Scientist: The target is UniProt protein F1RD40: FNISVQSGYEAISQELCVVTCLKDLTSVVDIKTSSRPAMIGSLTDGSTETFWESGDEDKNKTKSITISCVKGINASYVSVHVDNSRDIGNKVTSMIFLCGKAVEDLCRIKQIDLDSRHMGWVTSELPGGDHHVIKIELKGPENTLRVRQVKVLGWKEGESIKIAGQISASVAQQKNCEA

The starting antibody Fv, with heavy (H:) and light (L:) chains each numbered sequentially, is: VH: QVQLVQSGAEVKKPGASVKVSCKASGYTFTDYDINWVRQATGQGLEWMGWMNPYSGDTYYAQKFQGRVTMTRNTSISTAYMELSSLRSEDTAVYYCAREGWDYQYFDYWGQGTTVTVSS VL: QSVLTQPPSVSAAPGQKVTISCSGSSSNIGDNYVSWYQQLPGTAPKLLIYDNNKRPSGIPDRFSGSKSGTSATLGITGLQTGDEADYYCGTWDSSLSAGYVFGGGTKLTVL

Predicted complex (target, then binder):
């Protein structure tokens, strides 16, 4: 299992599905944005021509996308598509990925920094284990920012996708993600 | 158990200031914003602003800009709201409320602090 | 004058259903998440509904929320005398004087 989480690698999710039998779970997770929930459909419609744009109700608060999985849904990767070359006044230059069992119990997994002209997918591998909430904190130089797609890759309970080892066994040790 | 416990009732004269405290317990104080909301007798709820206990950042409702100051002491998990230049129309119950981790709702409230402004 | 408009009062008999409306604009209810709060006499408000239609732990499913366009609705079924309270909608308003706003409140009477 050797996945690069470098920004711009959009083909990773398809290759991972072939090798590990992971599935696109985006349609079965709950997605909340920190602002402008009316635009959430643009994150999941399969188009990089539409966007969610953060609203002024965020003010100085952290802008974010929160993904919640119901029982039996296990996310292994989350991918975010941004286009700083088109979204000149709405750039995303940093993403912080967090996960945990509940919104009040999230731990940071990693931070990915993006240059001012980045265009494409940004993917984070999630620690193994029984996490139900993924949060992506978004930062940029402007008051508002845009995200064009979100995808969640993982597996459903009863369709176990095990590769000789336990993906869930690595959650407790990775990135010091503690309760 | 999440709990917000506020300081006791205050009686003030016009022109004075009041500082209400809100002690948090049962959660990590610096992870959640604290909002302040007031309610005059027989009236509705009026939002005053929020304060981020981690950074100390604040945002005040326009009506209170220049008269309200929201602060905290993280070592004792306590938020404060100070309202200056008090008038009789500032007579109200003042609540602190915790904002949910994913923002824009108030999931736990203090018991309220009655502030009476009279000459 | 509340930015969010609620009926001043509603009433219904025990066991019946009631709805409470909250009317706003695109800059508040239209673009933002709506919450509902219950305030029993002499007590602090209590969260009933957040994110338009979600219930916090401990809130029974006879309480429901929905949102359509610039309006939100709180639904209460199986009315009980203990439901007599003031009910407030709340949301962020991103107009020029941006901030959190509450509706004027609705007094529910169970007859």
């Amino acid at each position: 299992f050797n996945i690069s989480v470098q920004s711009g690698y959009e083909a990773i999710s398809q290759e991972l599905c072939v090798v590990t039998c992971l599935k696109d779970l985006t349609s079965v997770v709950d997605i909340k944005t920190s602002s402008r929930p009316a635009m959430i459909g643009s994150l999941t419609d399969g188009s990089t021509e539409t966007f969610w744009e953060s609203g002024d109700e965020d003010k100085n608060k952290t802008k974010s996308i929160t993904i919640s999985c119901v029982k039996g849904i296990n996310a292994s990767y989350v991918s975010v598509h941004v286009d700083n070359s088109r979204d000149i006044g709405n750039k995303v230059t940093s993403m912080i990925f967090l996960c945990g069992k509940a919104v009040e119990d999230l731990c940071r997994i990693k931070q990915i920094d993006l240059d001012s002209r980045h265009m494409g997918w940004v993917t984070s591998e999630l620690p193994g284990g029984d996490h139900h909430v993924i949060k992506i904190e978004l930062k940029g130089p402007e008051n508002t920012l845009r995200v064009r797609q979100v995808k969640v890759l993982g597996w459903k309970e009863g369709e176990s996708i095990k590769i000789a080892g336990q993906i869930s066994a690595s959650v407790a040790q990775q990135k010091n993600c503690e309760a | 158990q999440v709990q917000l416990v506020q300081s006791g009732a205050e009686v003030k004269k016009p022109g004075a200031s009041v500082k209400v405290s809100c002690k948090a317990s049962g959660y990590t104080f610096t992870d959640y914003d604290i909002n302040w909301v007031r309610q005059a007798t027989g009236q509705g709820l009026e939002w005053m602003g929020w304060m981020n206990p981690y950074s100390g950042d604040t945002y005040y409702a326009q009506k209170f800009q220049g008269r309200v100051t929201m602060t905290r002491n993280t070592s004792i998990s306590t938020a404060y709201m100070e309202l200056s230049s008090l008038r009789s129309e500032d007579t109200a119950v003042y609540y602190c409320a915790r904002e949910g981790w994913d923002y824009q709702y108030f999931d736990y409230w203090g018991q309220g602090t009655t502030v009476t402004v009279s000459s | 004058q509340s930015v969010l408009t609620q009926p001043p009062s509603v009433s219904a008999a025990p066991g019946q259903k009631v709805t409470i409306s909250c009317s706003g604009s695109s800059s508040n209810i239209g673009d933002n998440y709506v919450s509902w709060y219950q305030q029993l006499p002499g007590t602090a408000p209590k969260l009933l509904i957040y994110d338009n239609n979600k219930r916090p732990s401990g809130i029974p499913d006879r309480f429901s929320g929905s949102k359509s366009g610039t309006s939100a609705t709180l639904g209460i079924t199986g009315l009980q005398t203990g439901d007599e309270a003031d009910y407030y909608c709340g949301t962020w308003d991103s107009s020029l004087s941006a901030g959190y706003v509450f509706g004027g409140g609705t007094k529910l009477t169970v007859l």

Colleague: All structures and binding effects here are computational predictions, not measurements.

Scientist: The first step is H:Trp101Phe in CDR-H3, with no reliable starting pose to show what the tryptophan touches. Is the variant predicted to bind less well?

Colleague: No, it is predicted to bind about as well. The smaller ring still yields no dependable pose, so the start remains the baseline.

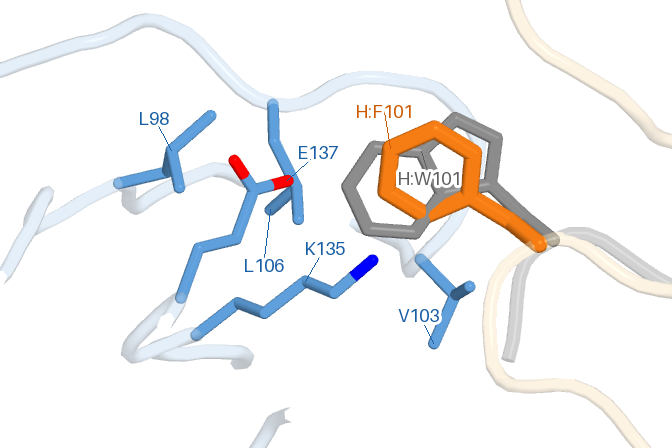
H:Trp101Phe, old side chain gray and new orange, with target Val103, Leu106 and Lys135 in blue. In every panel, a dashed line is a polar contact in that particular model; a bond that most other predictions lack is treated as absent in the text.

Scientist: Is that unplaced binder improved by H:Asn35His/H:Trp101Phe/L:Asn32Lys?

Colleague: It appears so: predicted binding is far better, making this the baseline. L:Lys32 forms salt bridges with target Asp56 and Glu57, despite the nearby positive Arg36. H:Phe101 rests against target Val103, and H:His35 grazes target Lys59. Charge pairing plausibly anchors the pose, but no single mutation can take the credit.

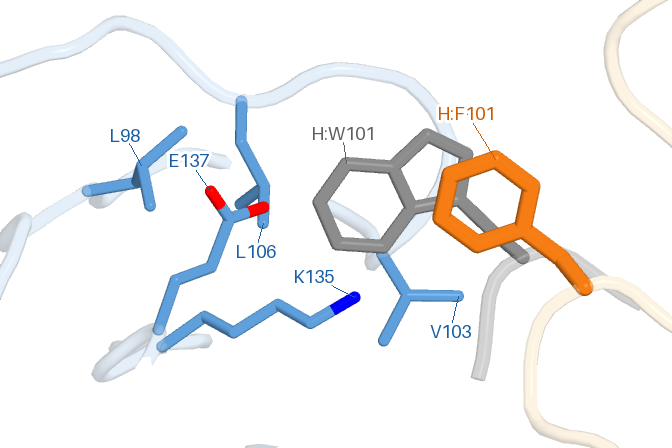
H:Trp101Phe with target Val103, Leu106 and Lys135.

Scientist: Next is H:Phe101Leu/L:Ser35His/L:Tyr100Val. Only the phenylalanine has a steady contact, with target Val103. Which is expected to bind more tightly, variant or baseline?

Colleague: Neither; their predictions look equivalent, so the baseline stays. Leucine meets target Val103 and Glu104, apparently an adequate hydrophobic substitute. Elsewhere, H:Asn52 loses its hydrogen bond to target Asn60, and H:Asp102 leaves target Val103.

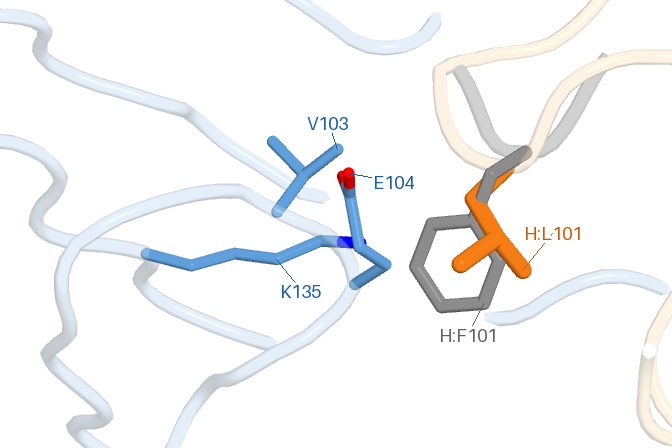
H:Phe101Leu with target Val103, Glu104 and Lys135.

Scientist: In CDR-L3, L:Ser94 hydrogen-bonds to target Asp56. Going by predicted binding, is L:Ser94Asn worth synthesizing?

Colleague: No, it is predicted to bind worse and is dropped. Asparagine only brushes target Arg36, Asp56 and Glu57. That aspartate also loses its salt bridge with L:Lys32 and its contacts with L:Trp92, while L:Asp31 nears the like-charged target Glu57. The longer amide probably disturbs a network that suits a small hydroxyl.

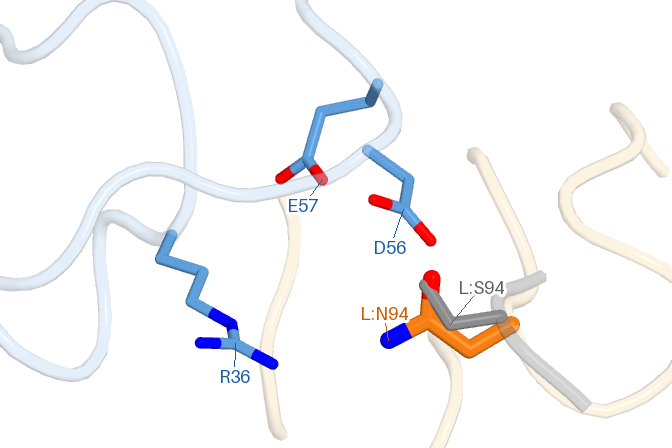
L:Ser94Asn with target Arg36, Asp56 and Glu57.

Scientist: Would H:Asp31Arg/H:Phe101Tyr/L:Ser35His/L:Tyr100Val be expected to bind less well than the baseline? H:Asp31 in CDR-H1 skims target Lys61, H:Phe101 contacts target Val103, and neither light-chain residue has a steady partner.

Colleague: No, modelled binding is similar, and the baseline holds. H:Tyr101 lies against target Val103 and Glu104, as leucine did, suggesting some tolerance there. The other new residues make no lasting contact.

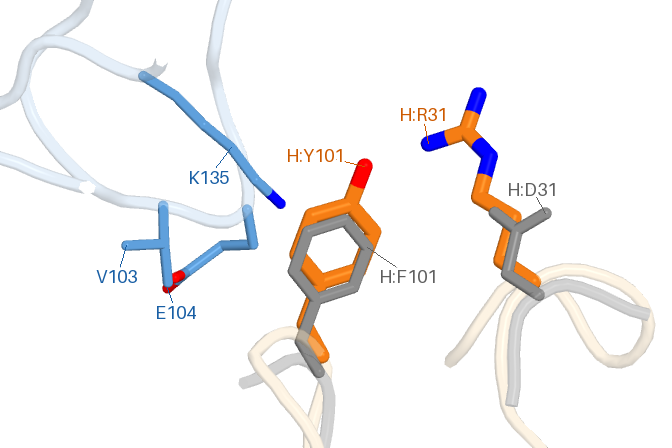
H:Phe101Tyr and H:Asp31Arg with target Val103, Glu104 and Lys135.

Scientist: Is the binder improved by L:Ser35His alone, at a CDR-L1 position without steady target contact?

Colleague: It appears not; predicted binding is about the same, so serine stays. Histidine finds no partner either. H:His35 gains a hydrogen bond to target Lys59, perhaps offset by losses elsewhere, including L:Trp92's packing against that lysine.

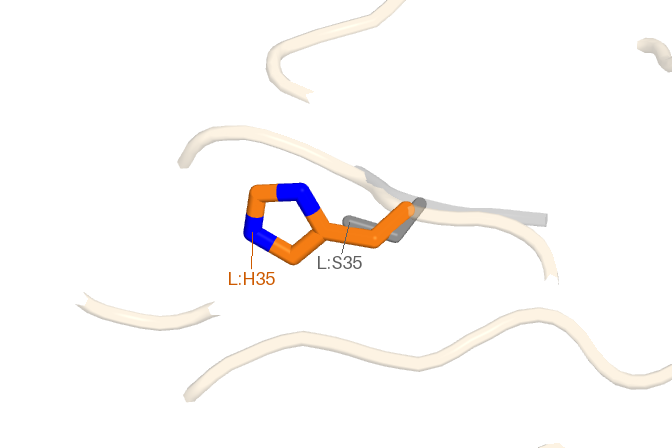
L:Ser35His, with no target residue close enough to draw.

Scientist: Consider H:Asp31Ser/H:Phe101Leu/H:Gln104Pro/L:Tyr100Val. H:Gln104 in CDR-H3 hydrogen-bonds to the backbone of target Ser34 and Glu57 and leans on the latter. H:Asp31 grazes target Lys61, H:Phe101 meets target Val103, and L:Tyr100 is unengaged. Which is predicted to bind more tightly, variant or baseline?

Colleague: The variant, by prediction, and it becomes the baseline. Proline gives up those hydrogen bonds but stays against target Glu57, which H:Tyr103 now packs against and hydrogen-bonds to. Leucine keeps the target Val103 contact, while H:Ser31 and L:Val100 have no steady partners. Proline may stiffen the loop and position the tyrosine, though its effect is not isolated.

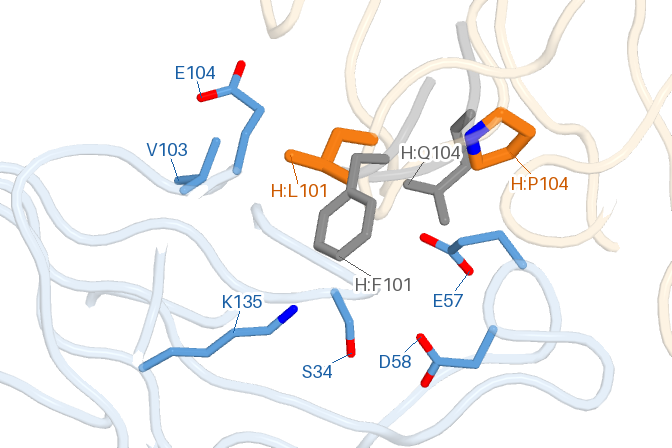
H:Phe101Leu and H:Gln104Pro with target Ser34, Glu57 and Val103.

Scientist: Does its computed affinity make H:Ser31Arg/H:Leu101Tyr/L:Ser35His worth synthesizing? Of the old residues, only the leucine engages the target, at Val103.

Colleague: Probably not; computed binding looks unchanged, so the baseline stands. Tyrosine adds hydrogen bonds to target Thr66 and Lys135 and a backbone bond with target Lys32, while arginine brushes target Glu104. The contacts don't explain why no gain follows.

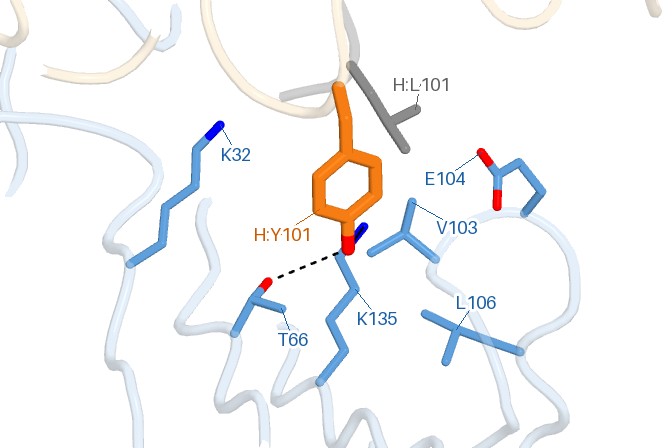
H:Leu101Tyr with target Lys32, Thr66, Val103 and Lys135.

Scientist: H:Asp33 forms a salt bridge with target Lys59, L:Asp31 forms one with target Arg36, and L:Gly30 skims target Ala38. Is H:Asp33Gln/L:Gly30Ile/L:Asp31Glu predicted to bind less well?

Colleague: Yes, predicted binding is weaker, so none is kept. Both bridges vanish, as does the one between H:Glu99 and target Lys59. Glutamine settles against target Lys61, while isoleucine and the new glutamate make only glancing contact. Removing one charge and lengthening another probably spoils the pairing, although their shares cannot be separated.

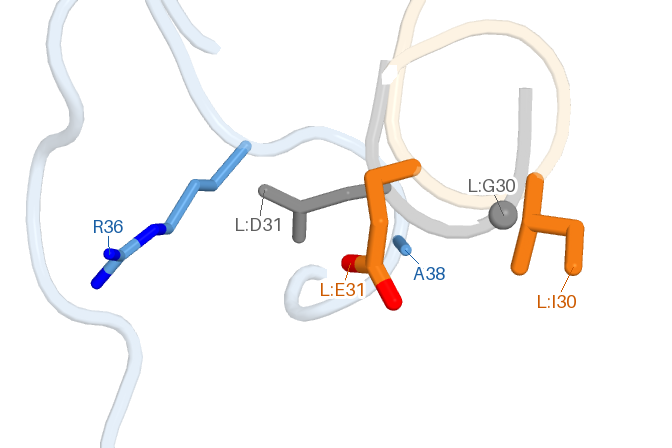
L:Asp31Glu and L:Gly30Ile with target Arg36 and Ala38.

Scientist: L:Ser35 still lacks a target partner. Is the present baseline improved by L:Ser35His?

Colleague: It appears not; the prediction hardly moves, probably because histidine also stays out of the interface. Serine remains.

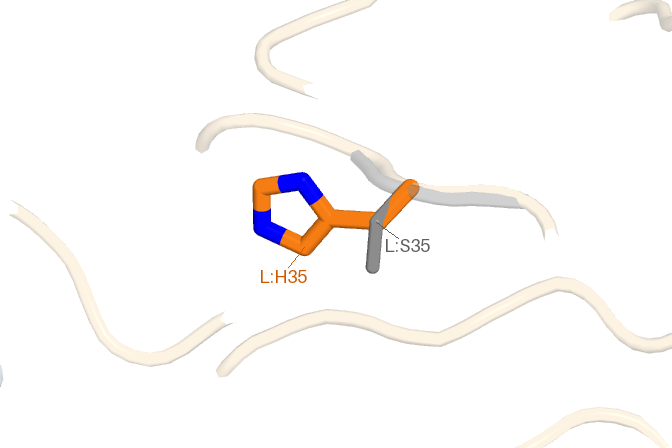
L:Ser35His, with no target residue within drawing range.

Scientist: H:Asn52 in CDR-H2 now just grazes target Asn60, and H:Leu101 rests on target Val103. Which is expected to bind more tightly, H:Asn52Ser/H:Leu101Phe or the baseline?

Colleague: The variant is predicted to be slightly tighter and becomes the baseline. Serine makes no steady contact. Phenylalanine spreads across target Thr66, Val103, Leu106 and Lys135, with a backbone hydrogen bond to target Lys32, and H:Asp102 gains a bond to target Ser64. Broader packing may help, but tyrosine made similar contacts without a gain, so the serine could matter too.

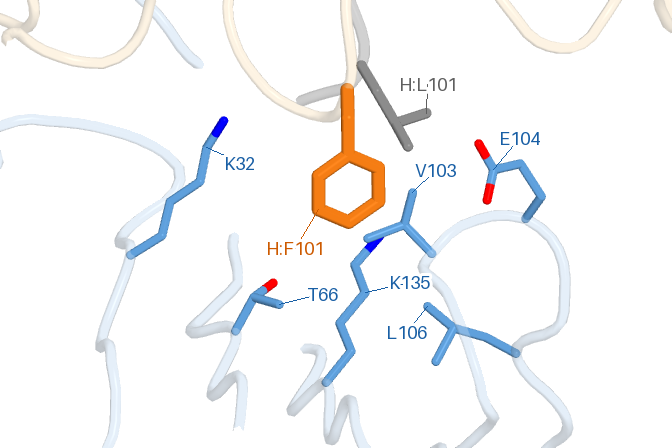
H:Leu101Phe with target Thr66, Val103, Leu106 and Lys135.

Scientist: With the ring covering that patch, is H:Phe101Tyr worth synthesizing, judging by predicted binding?

Colleague: Probably not; expected binding is about equal, and phenylalanine stays. Tyrosine hydrogen-bonds to target Thr66 and touches target Lys32 but leaves Leu106, plausibly an even trade.

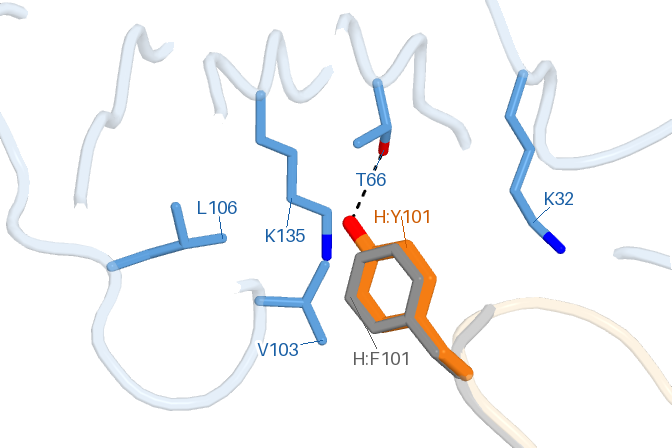
H:Phe101Tyr with target Lys32, Thr66 and Leu106.

Scientist: H:Tyr103 lies against target Ser34 and Glu57, hydrogen-bonding to the glutamate. Would H:Tyr103Asn be expected to bind less well?

Colleague: Yes, modelled binding weakens, so tyrosine stays. Asparagine scarcely reaches target Lys32 and Ser34. H:Phe101 loses target Thr66 and Leu106, and H:Asp102 switches its salt bridge from target Lys135 to Lys32. The large ring probably both grips the target and braces the loop.

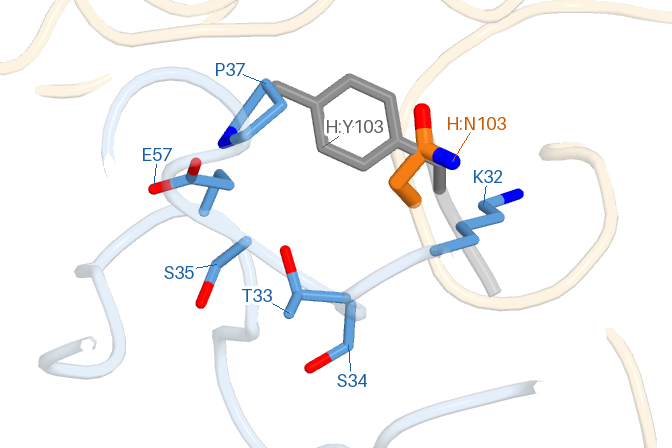
H:Tyr103Asn with target Lys32, Ser34 and Glu57.

Scientist: Is this baseline improved by L:Ser35His, with the serine still unengaged?

Colleague: It appears not; predicted binding is essentially unchanged. Histidine again finds no steady contact and is not adopted.

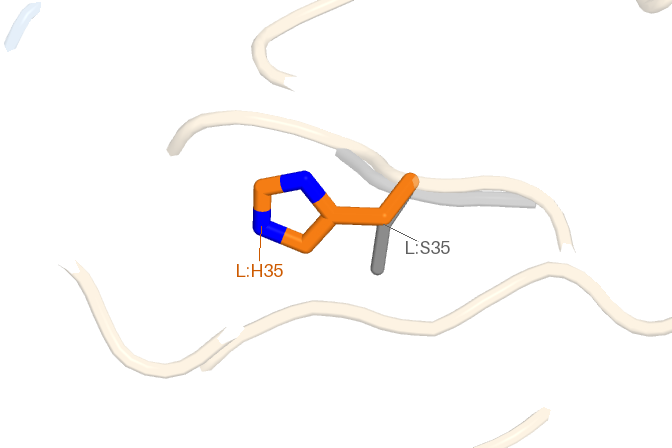
L:Ser35His, with no target residue near enough to show.

Scientist: Which design is best overall?

Colleague: It carries H:Asp31Ser/H:Asn35His/H:Asn52Ser/H:Trp101Phe/H:Gln104Pro/L:Asn32Lys/L:Tyr100Val, has a confidently modelled interface, and is predicted to bind far better than the start: VH: QVQLVQSGAEVKKPGASVKVSCKASGYTFTSYDIHWVRQATGQGLEWMGWMSPYSGDTYYAQKFQGRVTMTRNTSISTAYMELSSLRSEDTAVYYCAREGFDYPYFDYWGQGTTVTVSS VL: QSVLTQPPSVSAAPGQKVTISCSGSSSNIGDKYVSWYQQLPGTAPKLLIYDNNKRPSGIPDRFSGSKSGTSATLGITGLQTGDEADYYCGTWDSSLSAGVVFGGGTKLTVL

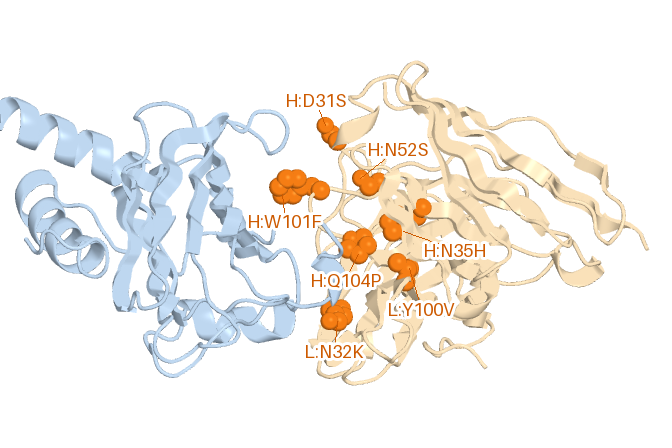
The final complex, target pale blue and binder pale orange, with side chains that differ from the start as orange spheres.

Scientist: What does this target want from a binder?

Colleague: The predictions favor complementary charges: H:Asp33 and H:Glu99 at target Lys59, L:Asp31 at target Arg36, L:Asp51 at target Lys32, and L:Lys32 at target Asp56 and Glu57. Around that acidic pair, they favor the small hydroxyl of L:Ser94, the aromatic hydrogen-bond donors L:Trp92 and H:Tyr103, and possibly the rigid H:Pro104. The target's Val103 patch suits a hydrophobic residue at H:101, where phenylalanine and tyrosine do about equally well.

They argue against asparagine at L:94 or H:103, and against disturbing the H:Asp33 and L:Asp31 bridges together. Histidine at L:35 offers no predicted benefit, and extra contacts alone do not guarantee one.